Changing a nanobody against cold shock protein ScoF

The starting design was a nanobody set against cold shock protein ScoF from Chlamydiota, or possibly a single domain of that protein. All structures and binding outcomes here were computed, and none was measured. Residues are numbered sequentially along each chain, without an antibody numbering scheme.

Target sequence: MFRQGIVKWYDPAKHFGFITEDGEGNEDLFFHKSNILTEDLALEKGQRVEFDVKKSEKGLEATDIKPLTE

Starting nanobody: QVKLEESGGGSVQTGGSLRLTCAASGRTSIIEAVGWFRQAPGKEREFVSGIYTDVDYTGYADSVKGRFTISRDNAKNTVDLQMNSLKPEDTAIYYCAAATEIGDPRYKNNYDYWGQGTQVTVSS

The predicted pose of the binder on its target:
Amino acid sequence: MFRQGIVKWYDPAKHFGFITEDGEGNEDLFFHKSNILTEDLALEKGQRVEFDVKKSEKGLEATDIKPLTE
Amino acid sequence: QVKLEESGGGSVQTGGSLRLTCAASGRTSIIEAVGWFRQAPGKEREFVSGIYTDVDYTGYADSVKGRFTISRDNAKNTVDLQMNSLKPEDTAIYYCAAATEIGDPRYKNNYDYWGQGTQVTVSS
């Protein structure tokens, strides 16, 4: 149901990053820190995550982002 | 409040190279990202490459990866696009654009300021 991917990079000082979604030919998905479901979890490059995707006139954005523990 | 000027356009043969420069003036401290877009006759303006001012990230359209390189000089307030191995399909008006808010640099609606464009023509 949720989409899955890997944090490509995340800049906590600028409050944004990109996720590479699983699957063929996928483009990176932009996300803002405010879309991380738990603030106690640090997102790091290479972290596997679940997320949803929001569409807007400013592009696609990953939302409801949470780490996959395994 | 931000003014952008493109330079470096012109005509070259297939396989040639050109270097475009986007020079920013005015309130340049508010710029978070600069992007290059291009528009061929009869087509929509499309993303070519983008770079953030203060974060080490560069983006490229698939059609230009490995051939084009974007770089920035924050001291000079310039962003360059080195275009190598040019093809006739690269013929277009090239626009630089500046975003004042953090967003996905691949989408033109995230950009607040635009240059007037510079023509690049690649002949067979």

The binder sat over an aromatic patch formed by the target's strand residues Trp9, Phe16, Phe18 and Phe30. From CDR2, Tyr52, Val55 and Tyr57 together covered the first three, while CDR3 residues Ile102 and Asp104 met Phe30. Binder Glu32 in CDR1 and Asp54 in CDR2 formed salt bridges with target Lys14. Further along CDR3, Arg106 hydrogen-bonded to the backbone of target Asp28, and Tyr107, Asn109 and Asn110 held the target loop from Glu57 to Gly59. Each variant was compared with the template, meaning the best design up to that point.

The first variant combined G103W and K108E in CDR3, and computed binding went up. Gly103 had only grazed target Phe30, whereas tryptophan lay against both Phe30 and Lys58. A broad ring can cover an aromatic neighbor and the hydrocarbon stem of a lysine at once, which may have outweighed the loss of binder Asn109's hydrogen bond to the target Glu57 backbone. Position 108 made no lasting contact before or after, though this pairing could not separate the two effects. Both changes entered the template.

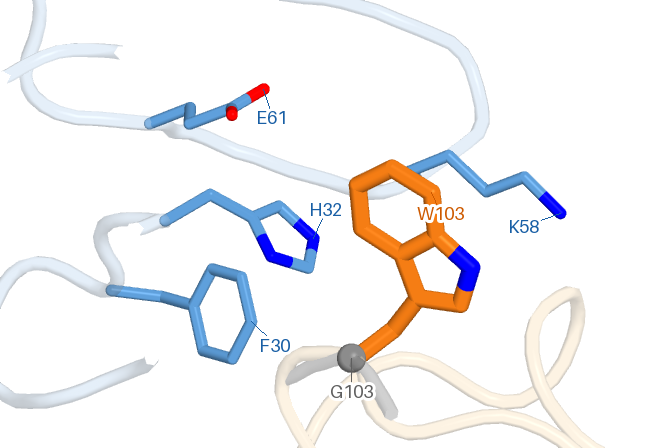
G103W is shown with target Phe30, His32, Lys58 and Glu61, with the old side chain gray, the new one orange and target residues blue. Only one of the repeated predictions is pictured each time, with dashes for its possible hydrogen bonds; the text goes by what most predictions agree on, which may be fewer bonds.

With Y57R in CDR2 and P105I in CDR3, computed binding rose. In the template, Tyr57 had touched target Lys8, Trp9 and Phe18, while arginine kept only Trp9, an aromatic partner that can suit its flat, positive tip. Pro105 had brushed target Phe18, and isoleucine found no steady partner. Binder Asp54 also settled against target Lys14. The contacts did not clearly assign the gain to either change, and both were carried forward.

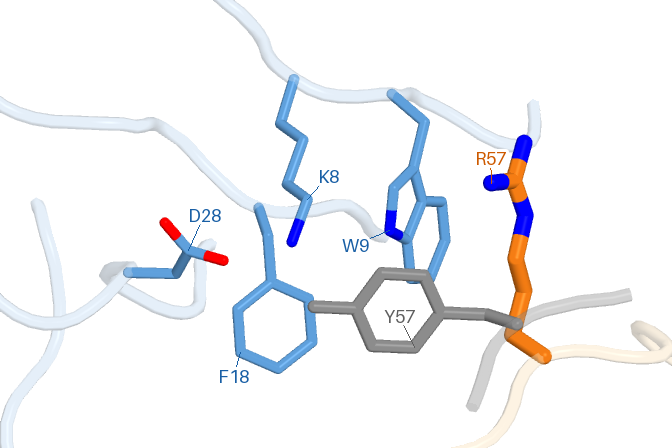
Y57R is shown with target Lys8, Trp9, Phe18 and Asp28.

R57V together with D104A sent computed binding sharply down. Binder Arg57 had rested on target Trp9, and Asp104 on Phe18 and Phe30. Both replacements were shorter and uncharged, but the variant could not be placed reliably on the target, so its contacts were unknown. The template was kept.

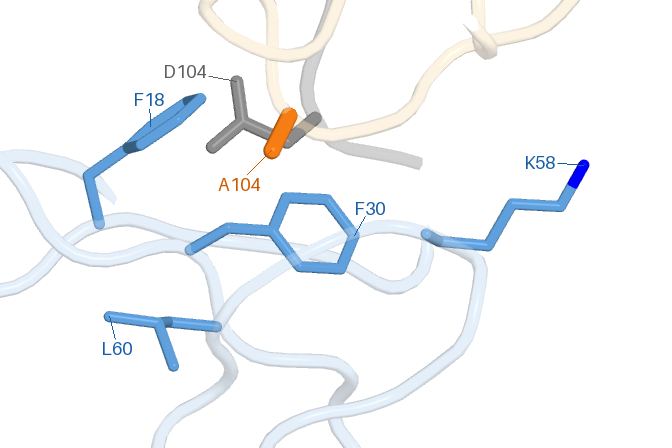
D104A is shown with target Phe18, Phe30, Lys58 and Leu60.

The CDR3 pair W103F and D104E lowered computed binding greatly. Phenylalanine offered a smaller ring where Trp103 had spanned target Phe30 and Lys58, and glutamate kept Asp104's charge while adding a carbon. No dependable pose emerged, and neither change could be blamed alone.

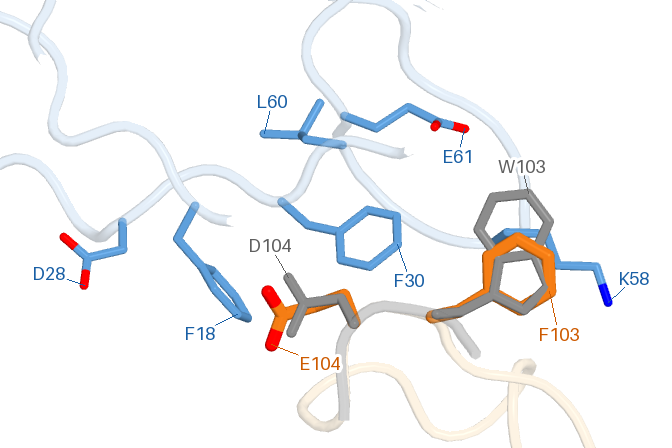
W103F and D104E are shown with target Phe18, Asp28, Phe30, Lys58, Leu60 and Glu61.

R106K, made alone in CDR3, brought a large fall in computed binding. Lysine kept the hydrogen bond to the target Asp28 backbone but lost a salt bridge that arginine had been making with Glu27. Binder Ile102 also left target Phe30, and Asp104 left Phe18. Binder Arg57 gained contact with target Phe18 and a salt bridge with Asp28, but came near the like charge of Lys8. Arginine's shape, beyond its charge, probably helped to seat CDR3.

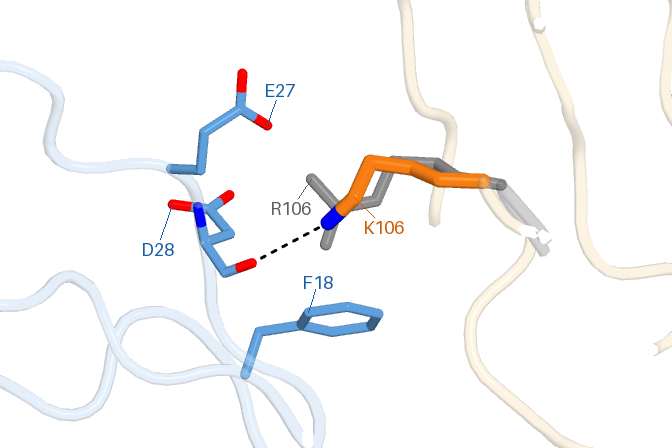
R106K is shown with target Phe18, Glu27 and Asp28.

A99M, also alone in CDR3, raised computed binding. Neither alanine nor methionine had steady contact with the target, and the salt bridge from binder Arg106 to target Glu27 disappeared, so the contacts did not explain the gain. Methionine may have supported the loop from within. This variant became the template.

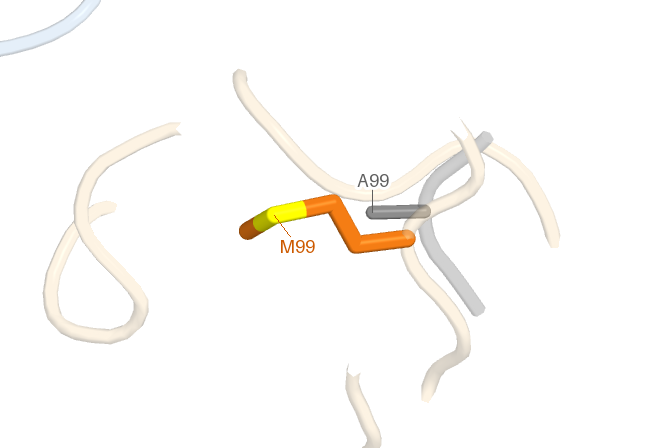
A99M is shown with no target residue close enough to be drawn.

When Y52L in CDR2 was paired with I102L in CDR3, computed binding dropped steeply. In the template, Tyr52 had lain against target Trp9, Phe16 and Phe18, and Ile102 against Lys14, Phe16 and Phe30. The variant's position on the target was too uncertain to read. Leucine is hydrophobic but lacks both tyrosine's flat ring and isoleucine's early branch, and either difference could have mattered.

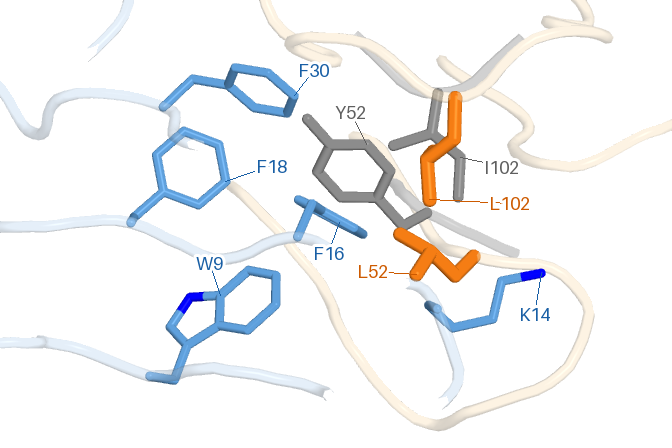
I102L and Y52L are shown with target Trp9, Lys14, Phe16, Phe18 and Phe30.

Computed binding went far down with R57Y and I102P. Proline kept target Phe16 but gave up Ile102's contacts with Lys14 and Phe30, plausibly because its compact ring had less reach. Tyr57 touched target Lys8, Trp9 and Phe18 and hydrogen-bonded to Asp28. Meanwhile binder Tyr52 lost target Trp9, and Val55 moved from Phe16 to Trp9.

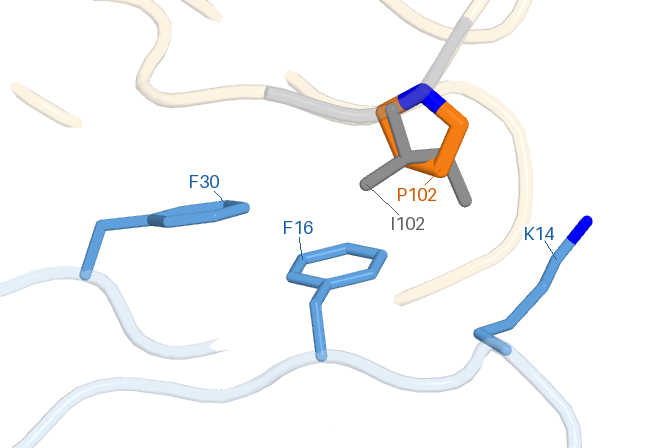
I102P is shown with target Lys14, Phe16 and Phe30.

R57W with W103Y reduced computed binding by a wide margin. Trp57 added target Phe18 to the existing Trp9 contact, while Tyr103 kept Lys58 but traded Phe30 for His32. Binder Tyr52 again lost target Trp9 as Val55 gained it, and Asp104 lost Phe18. Both changes may have disturbed the fit over the aromatic patch.

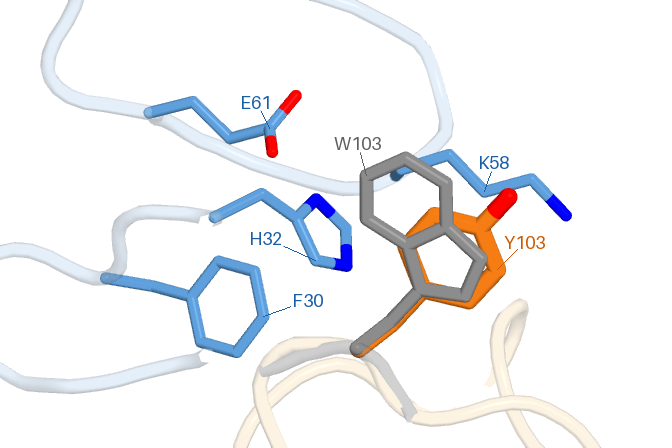
W103Y is shown with target Phe30, His32, Lys58 and Glu61.

R57Y by itself took computed binding down. Tyrosine touched target Trp9 and Phe18, where arginine had touched only Trp9, yet binder Val55 once more replaced Tyr52 against Trp9. This isolated reversal showed that the predictions preferred arginine to tyrosine in this template. A ring at position 57 seemed to win its own contacts at the expense of Tyr52's.

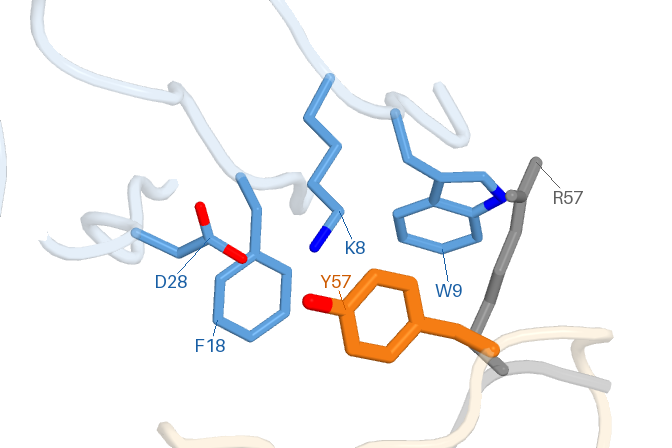
R57Y is shown with target Lys8, Trp9, Phe18 and Asp28.

Combining R57Y with W103G cut computed binding heavily. Tyr57 met target Trp9 and Phe18 and hydrogen-bonded to Asp28, with the same exchange of binder Tyr52 for Val55 at Trp9. Gly103 lost target Lys58 and scarcely reached Phe30, although binder Asn109 recovered its hydrogen bond to the Glu57 backbone. The fall exceeded that of R57Y alone, which supported a contribution from Trp103 itself.

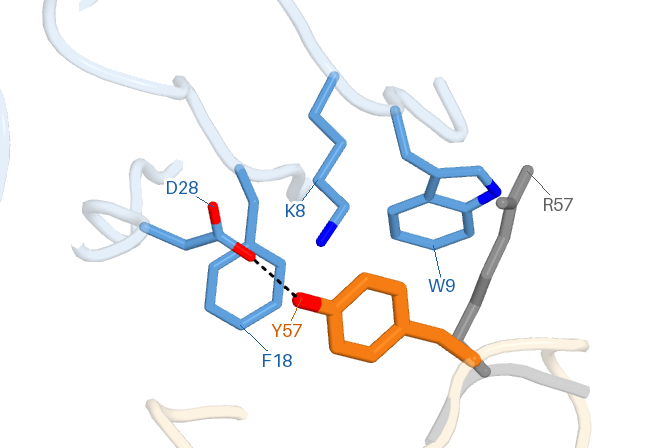
R57Y is shown with target Lys8, Trp9, Phe18 and Asp28.

For I102T and N110H, both in CDR3, computed binding was much lower. Threonine put a smaller, polar side chain where Ile102 had met target Lys14, Phe16 and Phe30. Histidine replaced an asparagine that had leaned on target Lys58 and hydrogen-bonded to its backbone. The prediction gave no trustworthy arrangement from which to judge either change.

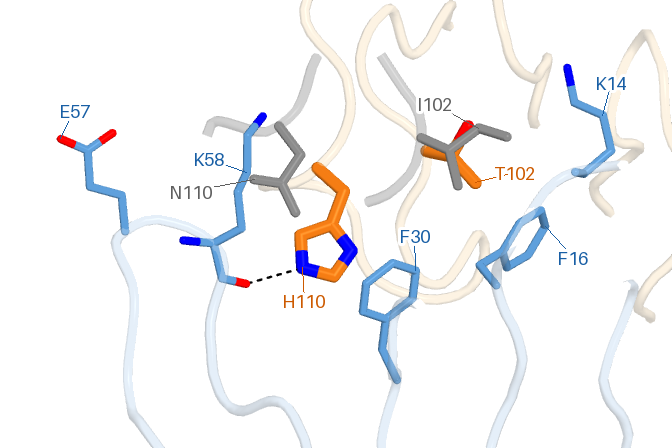
I102T and N110H are shown with target Lys14, Phe16, Phe30, Glu57 and Lys58.

V55A in CDR2, paired with N110H, produced a large decline in computed binding. Val55 had touched target Asp11, Lys14 and Phe16, but alanine reached only Phe16. His110 preserved asparagine's contacts with target Lys58. Binder Arg106 regained its salt bridge with target Glu27, and Asn109 its hydrogen bond to the Glu57 backbone, without offsetting the loss. The reduced coverage at position 55 was a plausible cause, though histidine could also have contributed.

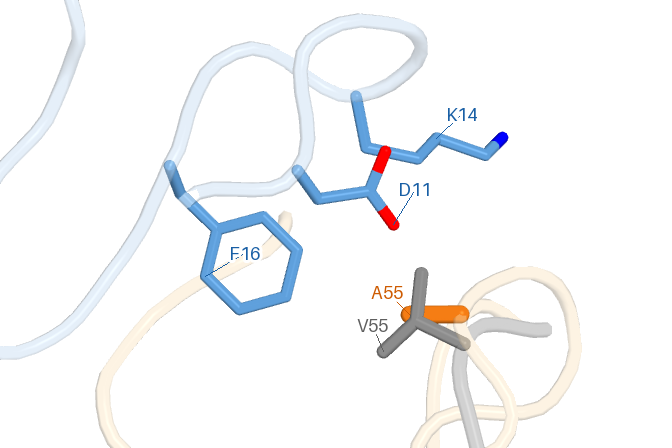
V55A is shown with target Asp11, Lys14 and Phe16.

The single change R106Y drove computed binding far down. Tyrosine rested against target Phe18 but lost arginine's hydrogen bond to the Asp28 backbone. Since lysine had kept that bond and also fared poorly, the position seemed to depend on arginine's particular reach and flat, charged tip.

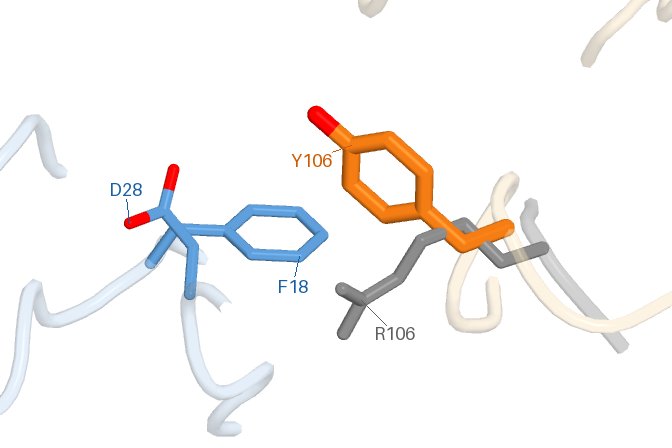
R106Y is shown with target Phe18 and Asp28.

With V55I and N109I, computed binding fell a long way. Ile55 kept target Phe16 and reached Trp9 but lost Asp11 and Lys14, and binder Tyr52 came off Trp9. In CDR3, Ile109 lay against target Glu57, which asparagine had only skimmed, and binder Arg106 recovered its salt bridge with Glu27. The extra carbon at position 55 may have shifted CDR2, although the two changes were not separated.

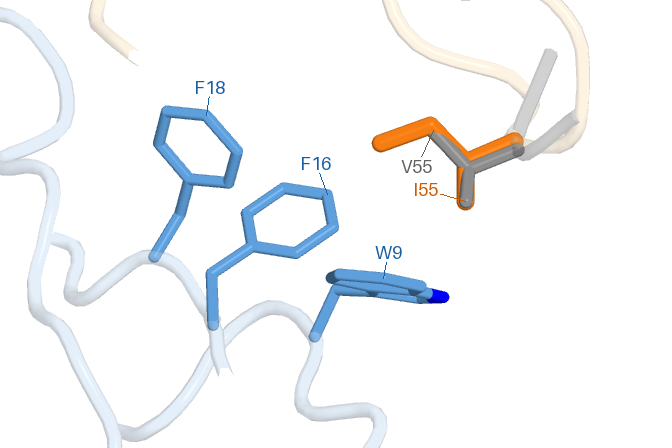
V55I is shown with target Trp9, Phe16 and Phe18, with the old binder laid onto the new pose.

D104M on its own lowered computed binding sharply. Methionine might have seemed a natural partner for target Phe18 and Phe30, which flanked the aspartate, but no reliable pose was found. Every variant replacing Asp104 had ended this way, and this one isolated the position. The short acidic side chain may have helped hold CDR3 in shape.

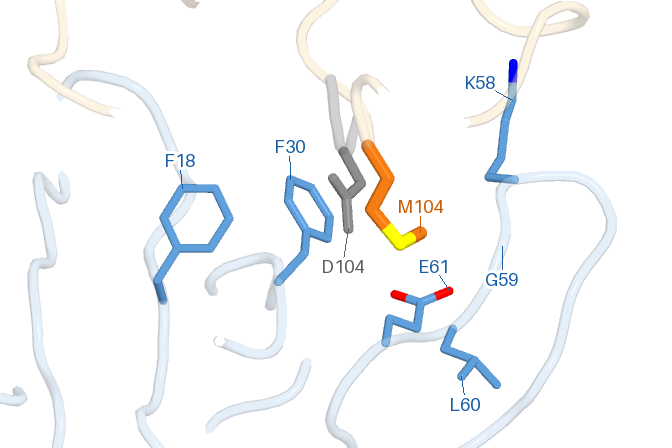
D104M is shown with target Phe18, Phe30, Lys58, Gly59, Leu60 and Glu61.

E32Y in CDR1 with D54Y in CDR2 pushed computed binding steeply down. Both acidic residues had formed salt bridges with target Lys14, which neutral tyrosines cannot make. The variant's placement was unresolved. Lys14 probably needed an acidic partner, but whether one would have sufficed was not tested.

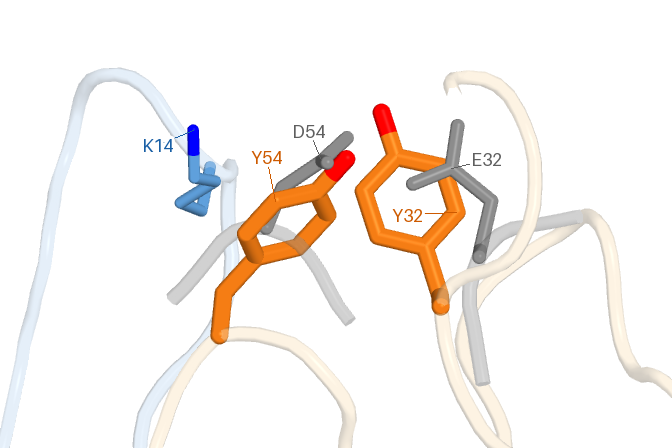
D54Y and E32Y are shown with target Lys14.

The best design overall was the template established by A99M, carrying Y57R, A99M, G103W, P105I and K108E. Its computed binding was far above that of the starting design, and its interface was predicted with confidence.

Final nanobody: QVKLEESGGGSVQTGGSLRLTCAASGRTSIIEAVGWFRQAPGKEREFVSGIYTDVDRTGYADSVKGRFTISRDNAKNTVDLQMNSLKPEDTAIYYCAAMTEIWDIRYENNYDYWGQGTQVTVSS

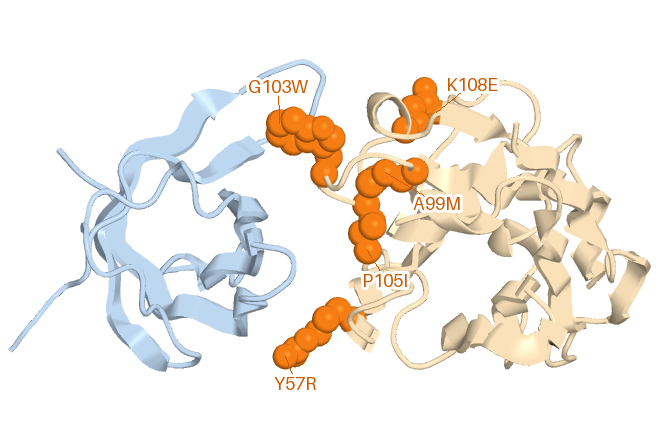
The final complex is shown with the target pale blue, the binder pale orange and the side chains that differ from the start as orange spheres.

The predictions favored a binder that covered the target's aromatic patch with closely fitted side chains. In CDR2, that meant tyrosine at 52 across target Trp9, Phe16 and Phe18, valine at 55 beside Asp11, Lys14 and Phe16, and arginine at 57 on Trp9. In CDR3, it meant isoleucine at 102, tryptophan at 103 and aspartate at 104 around target Phe30. At the edges, the favored design had acids at 32 and 54 for target Lys14, arginine at 106 for the Asp28 backbone, and Tyr107 and Asn110 against the Lys58 loop. Methionine at 99 helped computed binding without steady target contact.

The predictions weighed most directly against replacing binder Asp104 or Arg106, returning position 57 to tyrosine, or stripping away Trp103. Evidence from combined changes also discouraged resizing Val55, replacing Tyr52 or Ile102, and removing both acids beside target Lys14. Added contacts and similar-looking side chains were poor guides to computed binding when they came with a disturbed fit over the aromatic patch.